Side-chain swaps in a minibinder against a polymerase beta nucleotidyltransferase domain

The target was a polymerase beta nucleotidyltransferase domain-containing protein from the PVC group.

Target sequence: MGISKKYLAENFVPVHFDPERLAAVLKEQLPVVDFCFLMGSAADGIVNAYSDLDLAFYLMGKSSYSFYTQAMEAVRSVVPDVRCDIGILNSAEPIYRFEALKGRLLFARDQERYVTFFSKTCREYESQMFDYERQLKYRRACLATG

Starting minibinder: MKKEEKEFLEKRLKHLLDLIKILEQKKKEIKESGKYTDSQISIVDVFEKLIIARKKKVEKELKKL

A model of the two together, with the target as the first chain:
Amino acid sequence: MGISKKYLAENFVPVHFDPERLAAVLKEQLPVVDFCFLMGSAADGIVNAYSDLDLAFYLMGKSSYSFYTQAMEAVRSVVPDVRCDIGILNSAEPIYRFEALKGRLLFARDQERYVTFFSKTCREYESQMFDYERQLKYRRACLATG
Amino acid sequence: MKKEEKEFLEKRLKHLLDLIKILEQKKKEIKESGKYTDSQISIVDVFEKLIIARKKKVEKELKKL
């Protein structure tokens, strides 16, 4: 039976899960992960029809194709029948990293590395947004004066 | 130019307020976990104080417009 996206949204019941259980499973099954976050509305342990389960990972080594499969399998063992979106923080832009910081920290293996990432991300986010908006102001001022 | 300057400062203020909110939330989480040293907590606290000072400067500039 084909089900339209609209119909699913109208009839979807939110899935509840325990973020602490998810954290324990991810920490045990994904040793390459230094720390990770639940992003968006899933941070409260609820996933609805309009949101995937969004996760952001900081890795202690290089990511591989097998990492994404392993991560999705680990998530599915706790939160079945939910799509998940997996992001890697190591080379992500400051805006994405800051969105992850707004979320729920599931675990961190090393407190110093996490605090360093946190501080660096906040500093880079502030700097990037300042530079971007200054450039927009300059461009608008130039156009207005000809 | 005052419209564009005002819009710039308002967006900058919004970003600084968002940043302060996150810093407060994460500082609380770090403190309550009991896993972090005073030196590690201080890193967040010192940076937050710098951002609060920047926010106050932006607020002052907005009042001039």
């Amino acid at each position: 039976m084909g089900i339209s996206k609209k119909y699913l949204a109208e009839n979807f019941v939110p899935v509840h899960f325990d973020p602490e259980r998810l954290a324990a499973v991810l920490k045990e099954q994904l040793p390459v992960v230094d720390f990770c976050f639940l992003m968006g509305s899933a941070a409260d342990g609820i996933v609805n029809a309009y949101s995937d389960l969004d996760l952001a990972f900081y890795l202690m080594g290089k990511s591989s194709y097998s990492f994404y499969t392993q991560a999705m399998e680990a998530v599915r063992s706790v939160v079945p029948d939910v799509r998940c979106d997996i992001g890697i923080l190591n080379s992500a832009e400051p805006i994405y990293r800051f969105e992850a910081l707004k979320g729920r920290l599931l675990f961190a293996r090393d407190q110093e590395r996490y605090v360093t990432f946190f501080s660096k991300t906040c500093r880079e986010y502030e700097s990037q947004m300042f530079d971007y908006e200054r450039q927009l102001k300059y461009r608008r001022a130039c156009l207005a004066t000809g | 130019m005052k419209k564009e300057e005002k819009e710039f400062l308002e967006k900058r203020l919004k970003h600084l307020l968002d940043l302060i909110k996150i810093l407060e939330q994460k500082k609380k989480e770090i403190k309550e976990s009991g896993k972090y040293t005073d030196s590690q907590i201080s890193i967040v606290d010192v940076f937050e104080k710098l951002i609060i000072a920047r926010k106050k400067k932006v607020e002052k500039e907005l009042k001039k417009l």

All structures and changes in binding described here were predicted by computation, and none was measured.

The first variant, Arg12Tyr + Gln40Tyr, left predicted binding about the same. In the binder's first helix, Tyr12 replaced a salt bridge to target Glu126 with a hydrogen bond and still lay against target Phe130. In the second helix, Tyr40 gave up a hydrogen bond to target Glu112, formed one to Tyr114 and packed on Val115 and Phe118. Binder Tyr36 lost contact with target Tyr114 and Val115, so the new packing may merely have replaced the old. The starting design remained the running best.

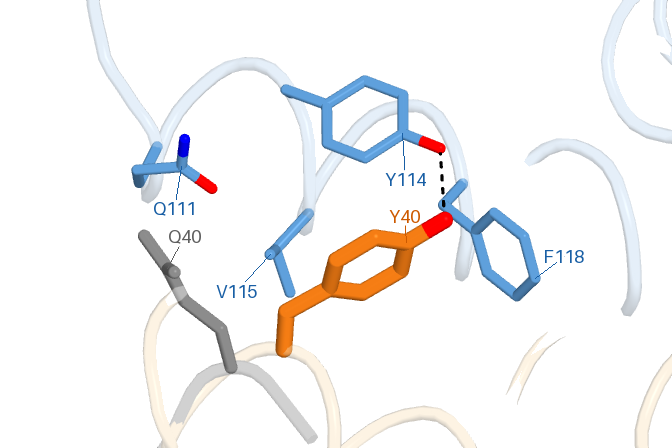
Gln40Tyr beside target Gln111, Tyr114, Val115 and Phe118, with the old binder laid onto the new pose, the old side chain gray, the new one orange and target residues blue. These views use one predicted model apiece and draw its polar contacts as dashes; a bond that most other predictions lack is treated as absent in the text.

Phe8Trp + Tyr36Glu brought a large predicted loss. Phe8, in the first helix, had packed on target Phe130, Glu133 and Lys137, while Tyr36, in the binder's loop, had covered target Gln111, Tyr114 and Val115. The variant could not be placed with confidence, so the effects of a bulkier ring and of an acid beside hydrophobic residues could not be separated.

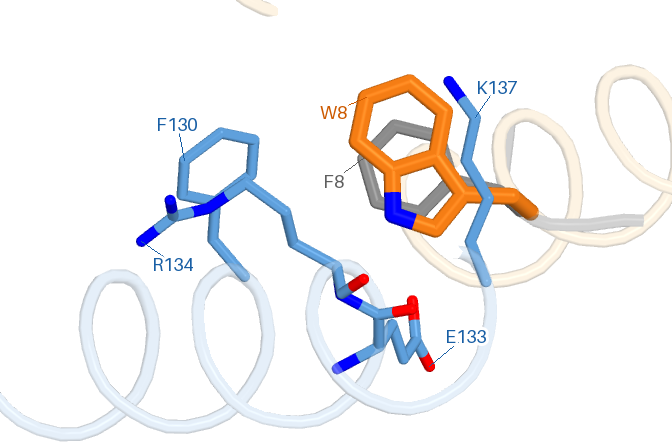
Phe8Trp beside target Phe130, Glu133, Arg134 and Lys137, with the variant laid onto the earlier design's pose.

Lys26Ile alone also caused a large predicted loss. From the first helix, the lysine had packed on target Phe118 and hydrogen-bonded to the backbone of Leu101 and Gly103. No reliable complex was obtained, but a short, branched side chain presumably could neither make those bonds nor cover enough surface to compensate.

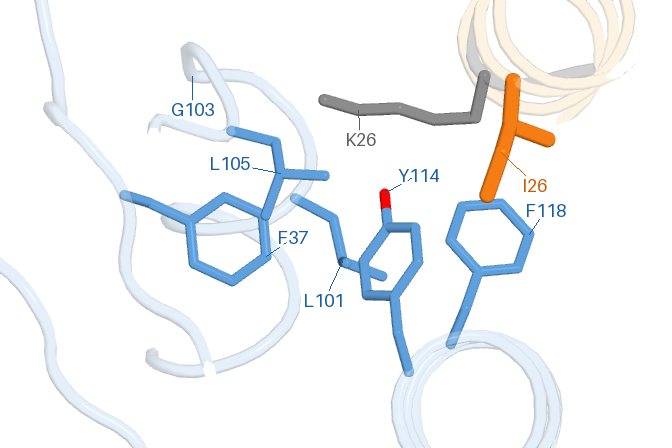
Lys26Ile with target Leu101, Gly103, Tyr114 and Phe118.

Glu4Met made no clear difference to predicted binding. Near the binder's amino terminus, methionine kept the packing on target Arg140 and added Ala141. That extra contact at the rim seemed to be worth little, and Glu4 stayed.

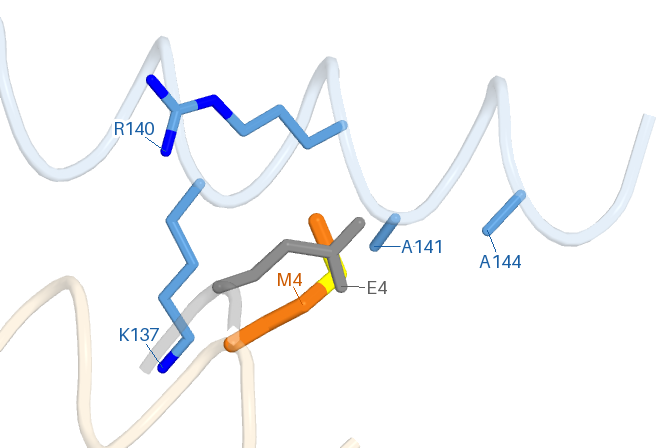
Glu4Met with target Lys137, Arg140, Ala141 and Ala144.

With Lys26Tyr there was a predicted loss. The ring packed on target Val115 and Phe118, but the backbone hydrogen bonds disappeared and the binder shifted, losing the bond between its Gln40 and target Glu112. Here the aromatic packing apparently did not repay what was given up.

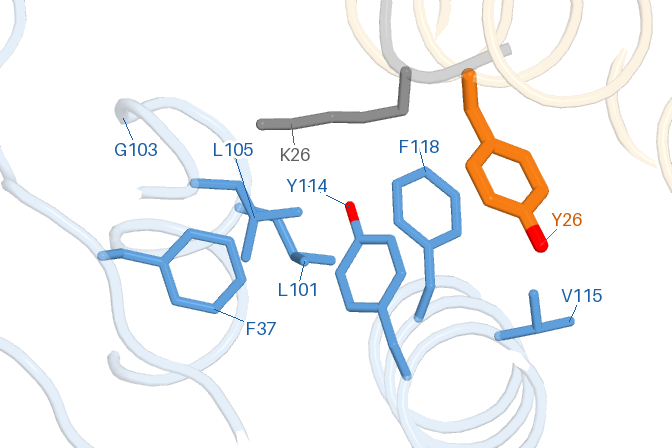
Lys26Tyr with target Leu101, Gly103, Val115 and Phe118.

Arg12Thr + Lys35Ala + Tyr36His + Gln40Asn gave a predicted loss as well. Each swap shortened a side chain that had touched the target, including the arginine paired with target Glu126 and the loop residues resting on target Gln111. The binder's position became uncertain, and no single swap could be blamed.

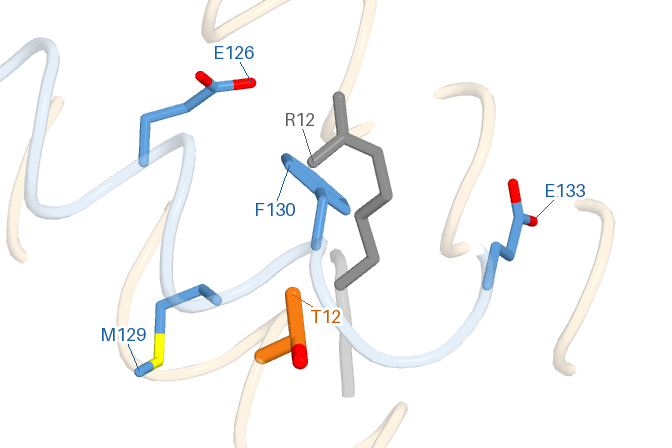
Arg12Thr with target Glu126, Met129, Phe130 and Glu133.

Predicted binding was essentially unchanged by His15Phe + Phe47Tyr. In the first helix, Phe15 kept the histidine's contacts with target Tyr125 and Met129 and added Glu126. In the second, Tyr47 stayed on target Arg123 but left Cys122. These similar rings appeared tolerable together, and neither was carried forward.

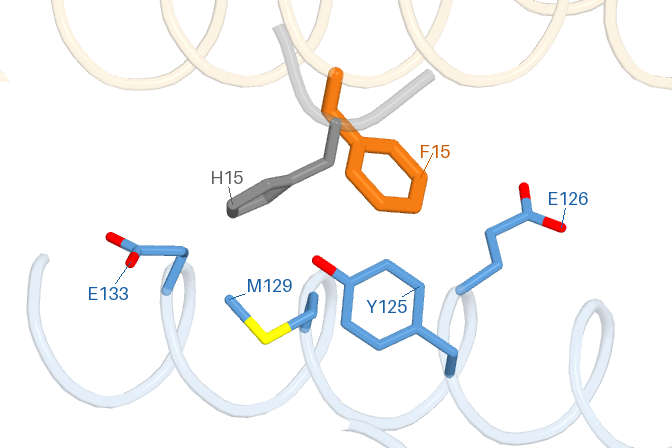
His15Phe with target Tyr125, Glu126, Met129 and Glu133.

A large predicted loss followed Glu4Trp + Leu16Asn + Lys35Ala + Gln40Tyr, and the model found no dependable placement. The original residues had touched target Arg140, Glu126 (only lightly), Gln111 and Glu112, respectively. Tyr40 had been tolerated earlier, which cast suspicion on the other swaps or the combination. Asparagine, for instance, supports a helix less well than leucine.

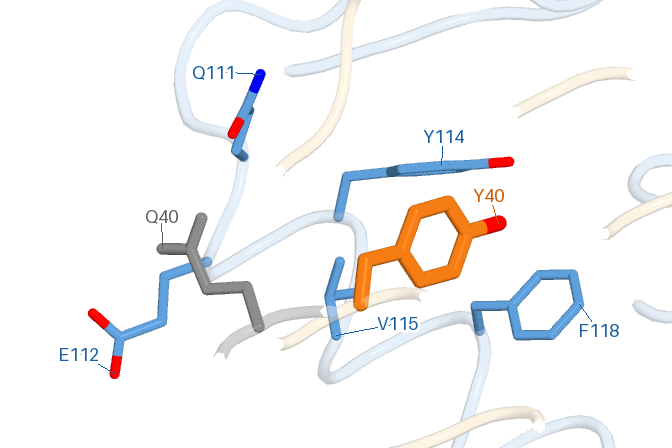
Gln40Tyr with target Gln111, Glu112, Tyr114, Val115 and Phe118.

Leu23Tyr produced a predicted gain. Leucine, in the first helix, had packed on target Phe118, and tyrosine kept that contact while extending to Cys122. Binder Val44 also came against target Val115. The broad ring probably covered this hydrophobic face of the target helix more fully, and the variant became the running best.

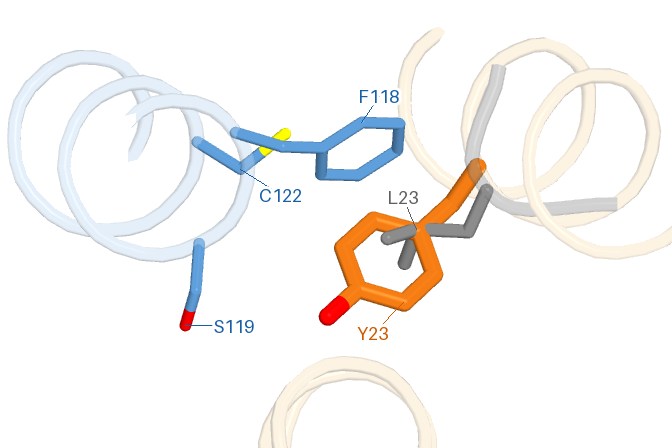
Leu23Tyr with target Phe118, Ser119 and Cys122.

Against this design, Phe8Lys + Lys26Leu showed a large predicted loss. It removed both the ring lying on target Glu133, Arg134 and Lys137 and the amine bonded to the target backbone at Leu101 and Gly103. Lys8 might have been repelled by the basic residues, and Leu26 recalled the earlier isoleucine, but no trustworthy structure was available to check either idea.

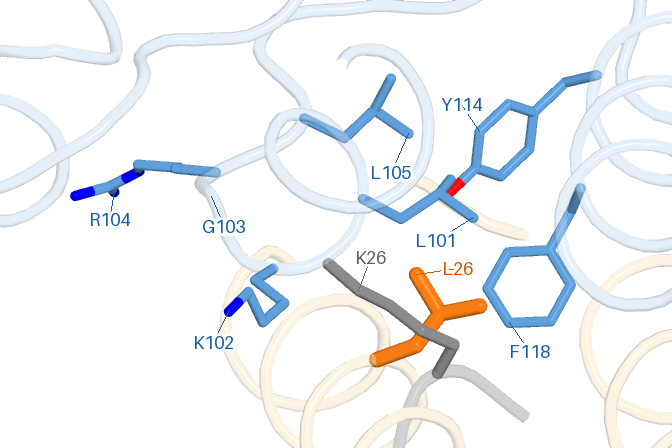
Lys26Leu with target Leu101, Lys102, Gly103 and Phe118.

Phe8Trp + Val44Phe led to a predicted loss. Trp8 kept target Glu133 and reached Leu136, but left Arg134 and Lys137, and binder Glu4 came away from target Arg140. Phe44, in the second helix, touched the same target Val115 and Phe118 as valine had. The added bulk may have eased the binder off the surface, although either swap could have been responsible.

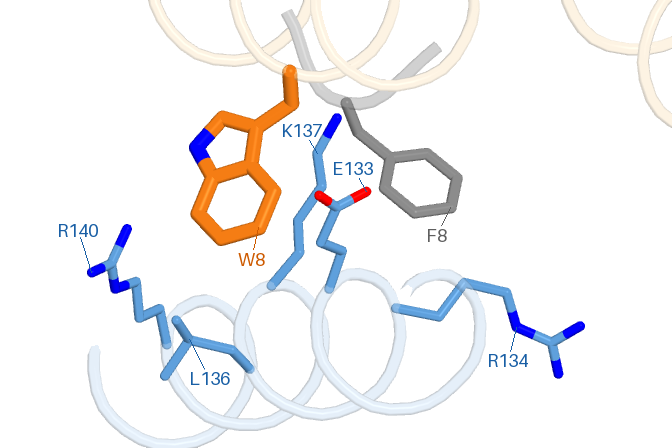
Phe8Trp with target Glu133, Arg134, Leu136, Lys137 and Arg140.

For Glu4Asp + Ile22Met, the result was a large predicted loss. The shorter Asp4 only grazed target Arg140 and its neighbours, and binder Ile30 left target Tyr114. Yet Met22, in the first helix, added target Leu101 and Phe118 to the isoleucine's contacts with Phe98 and Lys102. The contacts did not explain a loss of this size.

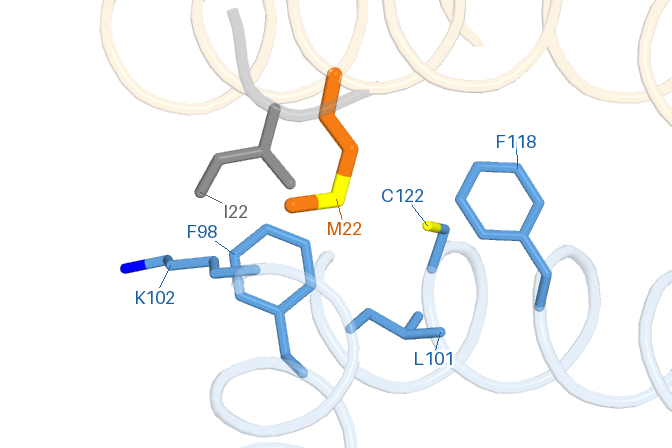
Ile22Met with target Phe98, Leu101, Lys102, Phe118 and Cys122.

Gln40Met + Phe47Glu yielded a large predicted gain. Met40 packed on target Gln111 and Glu112, without the glutamine's hydrogen bond or its contact with Val115. Glu47 exchanged packing on target Cys122 and Arg123 for a hydrogen bond to Ser119, and an acid may also have suited the nearby arginine, though no salt bridge appeared. Binder Leu19 and Ile22 reached target Tyr125 and Phe118, respectively, while binder Lys26 lost its bond to target Gly103. The first helix may therefore have seated more snugly, but neither swap was isolated. Both entered the running best.

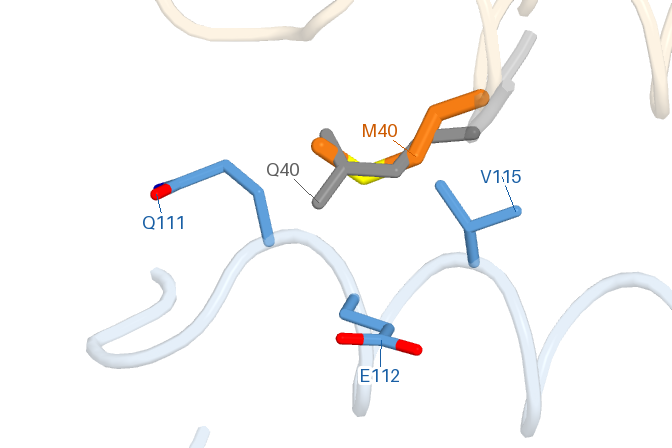
Gln40Met with target Gln111, Glu112 and Val115.

Phe8Tyr resulted in a predicted loss. The ring still lay on target Glu133, Arg134 and Lys137 but no longer touched Phe130. Binder His15 gained a hydrogen bond to target Tyr125 and left Glu133. Since only a hydroxyl had been added, the site seemed to prefer a plain, nonpolar ring, consistent with the tryptophan and lysine variants.

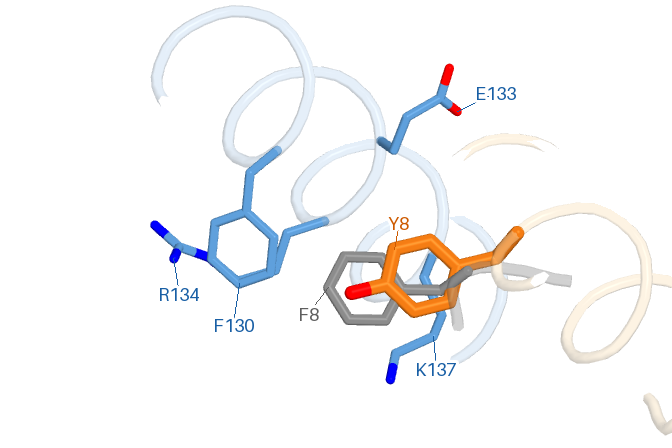
Phe8Tyr with target Phe130, Glu133, Arg134 and Lys137.

Tyr23Phe + Arg54His likewise registered a predicted loss. Phe23 preserved the packing on target Phe118 and Cys122, whereas His54, in the second helix, replaced a salt bridge to target Glu126 with a hydrogen bond. The contacts recently gained by binder Leu19 and Ile22 also vanished. The missing charge pair was a plausible cause, but a role for the tyrosine hydroxyl could not be excluded.

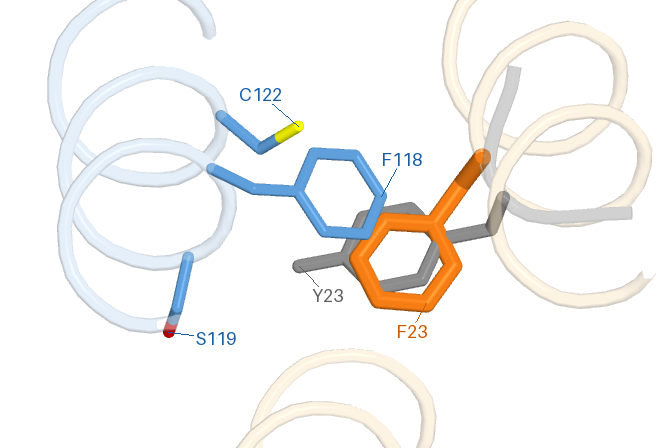
Tyr23Phe with target Phe118, Ser119 and Cys122.

Leu19Ile + Lys26Phe + Glu47Asp + Ile51Tyr gave a predicted gain. Ile19 retained the contacts with target Phe98, Cys122, Tyr125 and Glu126, and Asp47 kept the bond to target Ser119. In the second helix, where Ile51 had only brushed target Glu126, tyrosine packed against it and hydrogen-bonded to the backbone of Arg123. Phe26 surrendered the remaining bond to target Leu101 and lay on Tyr114, Val115 and Phe118. The lysine was thus replaceable in this setting, perhaps because its bond to Gly103 was already gone or because the other swaps compensated. All four were carried into the running best, with no way to divide the credit.

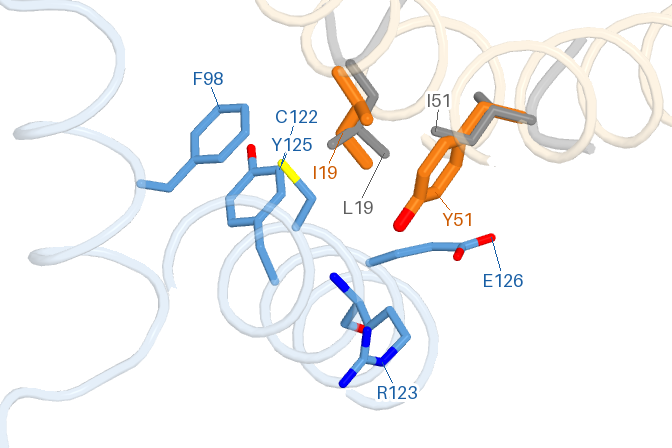
Leu19Ile and Ile51Tyr with target Phe98, Cys122, Arg123, Tyr125 and Glu126.

Leu17Lys + Asp18Ala + Lys27His + Lys56Glu had no appreciable effect on predicted binding. Binder positions 17, 27 and 56 made no lasting contact with the target before or after, and Ala18 touched target Phe98 as aspartate had. With the interface little altered, a neutral result was understandable, and the swaps were not kept.

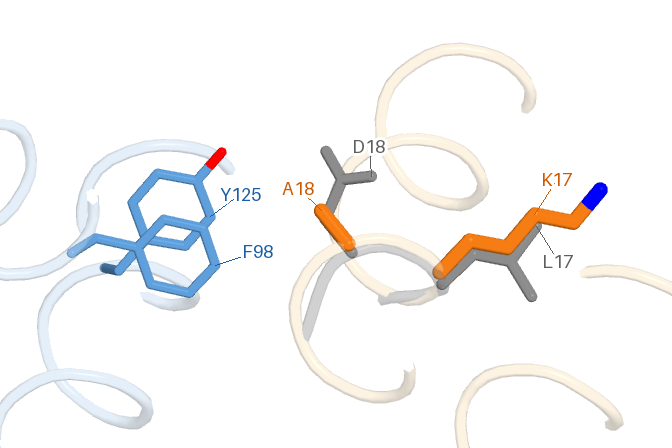
Asp18Ala and Leu17Lys with target Phe98 and Tyr125.

The best design overall carried Leu19Ile + Leu23Tyr + Lys26Phe + Gln40Met + Phe47Asp + Ile51Tyr. It showed a large predicted gain over the start, and its interface was modelled with confidence.

Final minibinder: MKKEEKEFLEKRLKHLLDIIKIYEQFKKEIKESGKYTDSMISIVDVDEKLYIARKKKVEKELKKL

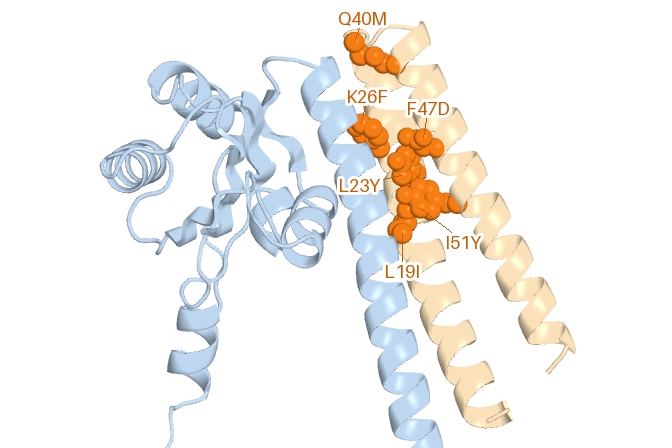
The whole final complex, with the target pale blue, the binder pale orange and the side chains that differ from the start as orange spheres.

Taken together, the predictions favored a binder that covered the target's hydrophobic surface at Phe98, Val115, Phe118, Cys122 and Tyr125, using isoleucines at binder positions 19 and 22 and aromatic rings at 23 and 26. Further along, they favored phenylalanine at binder position 8, against target Phe130 and the long side chains of Glu133, Arg134 and Lys137. Around these patches, the preferred design placed binder Arg12 and Arg54 in salt bridges with target Glu126, an acid at 47 beside target Ser119, and Tyr51 within reach of the target backbone at Arg123. Binder Tyr36 and Met40 covered the end near target Gln111. Of the adopted swaps, only Leu23Tyr was tested alone, so the others were supported as combinations.

The predictions argued against larger or more polar residues at binder position 8, against isoleucine or leucine at 26, and against shortening several contacting side chains at once. Swaps away from the interface offered no evident benefit, and extra contacts did not by themselves ensure a predicted gain.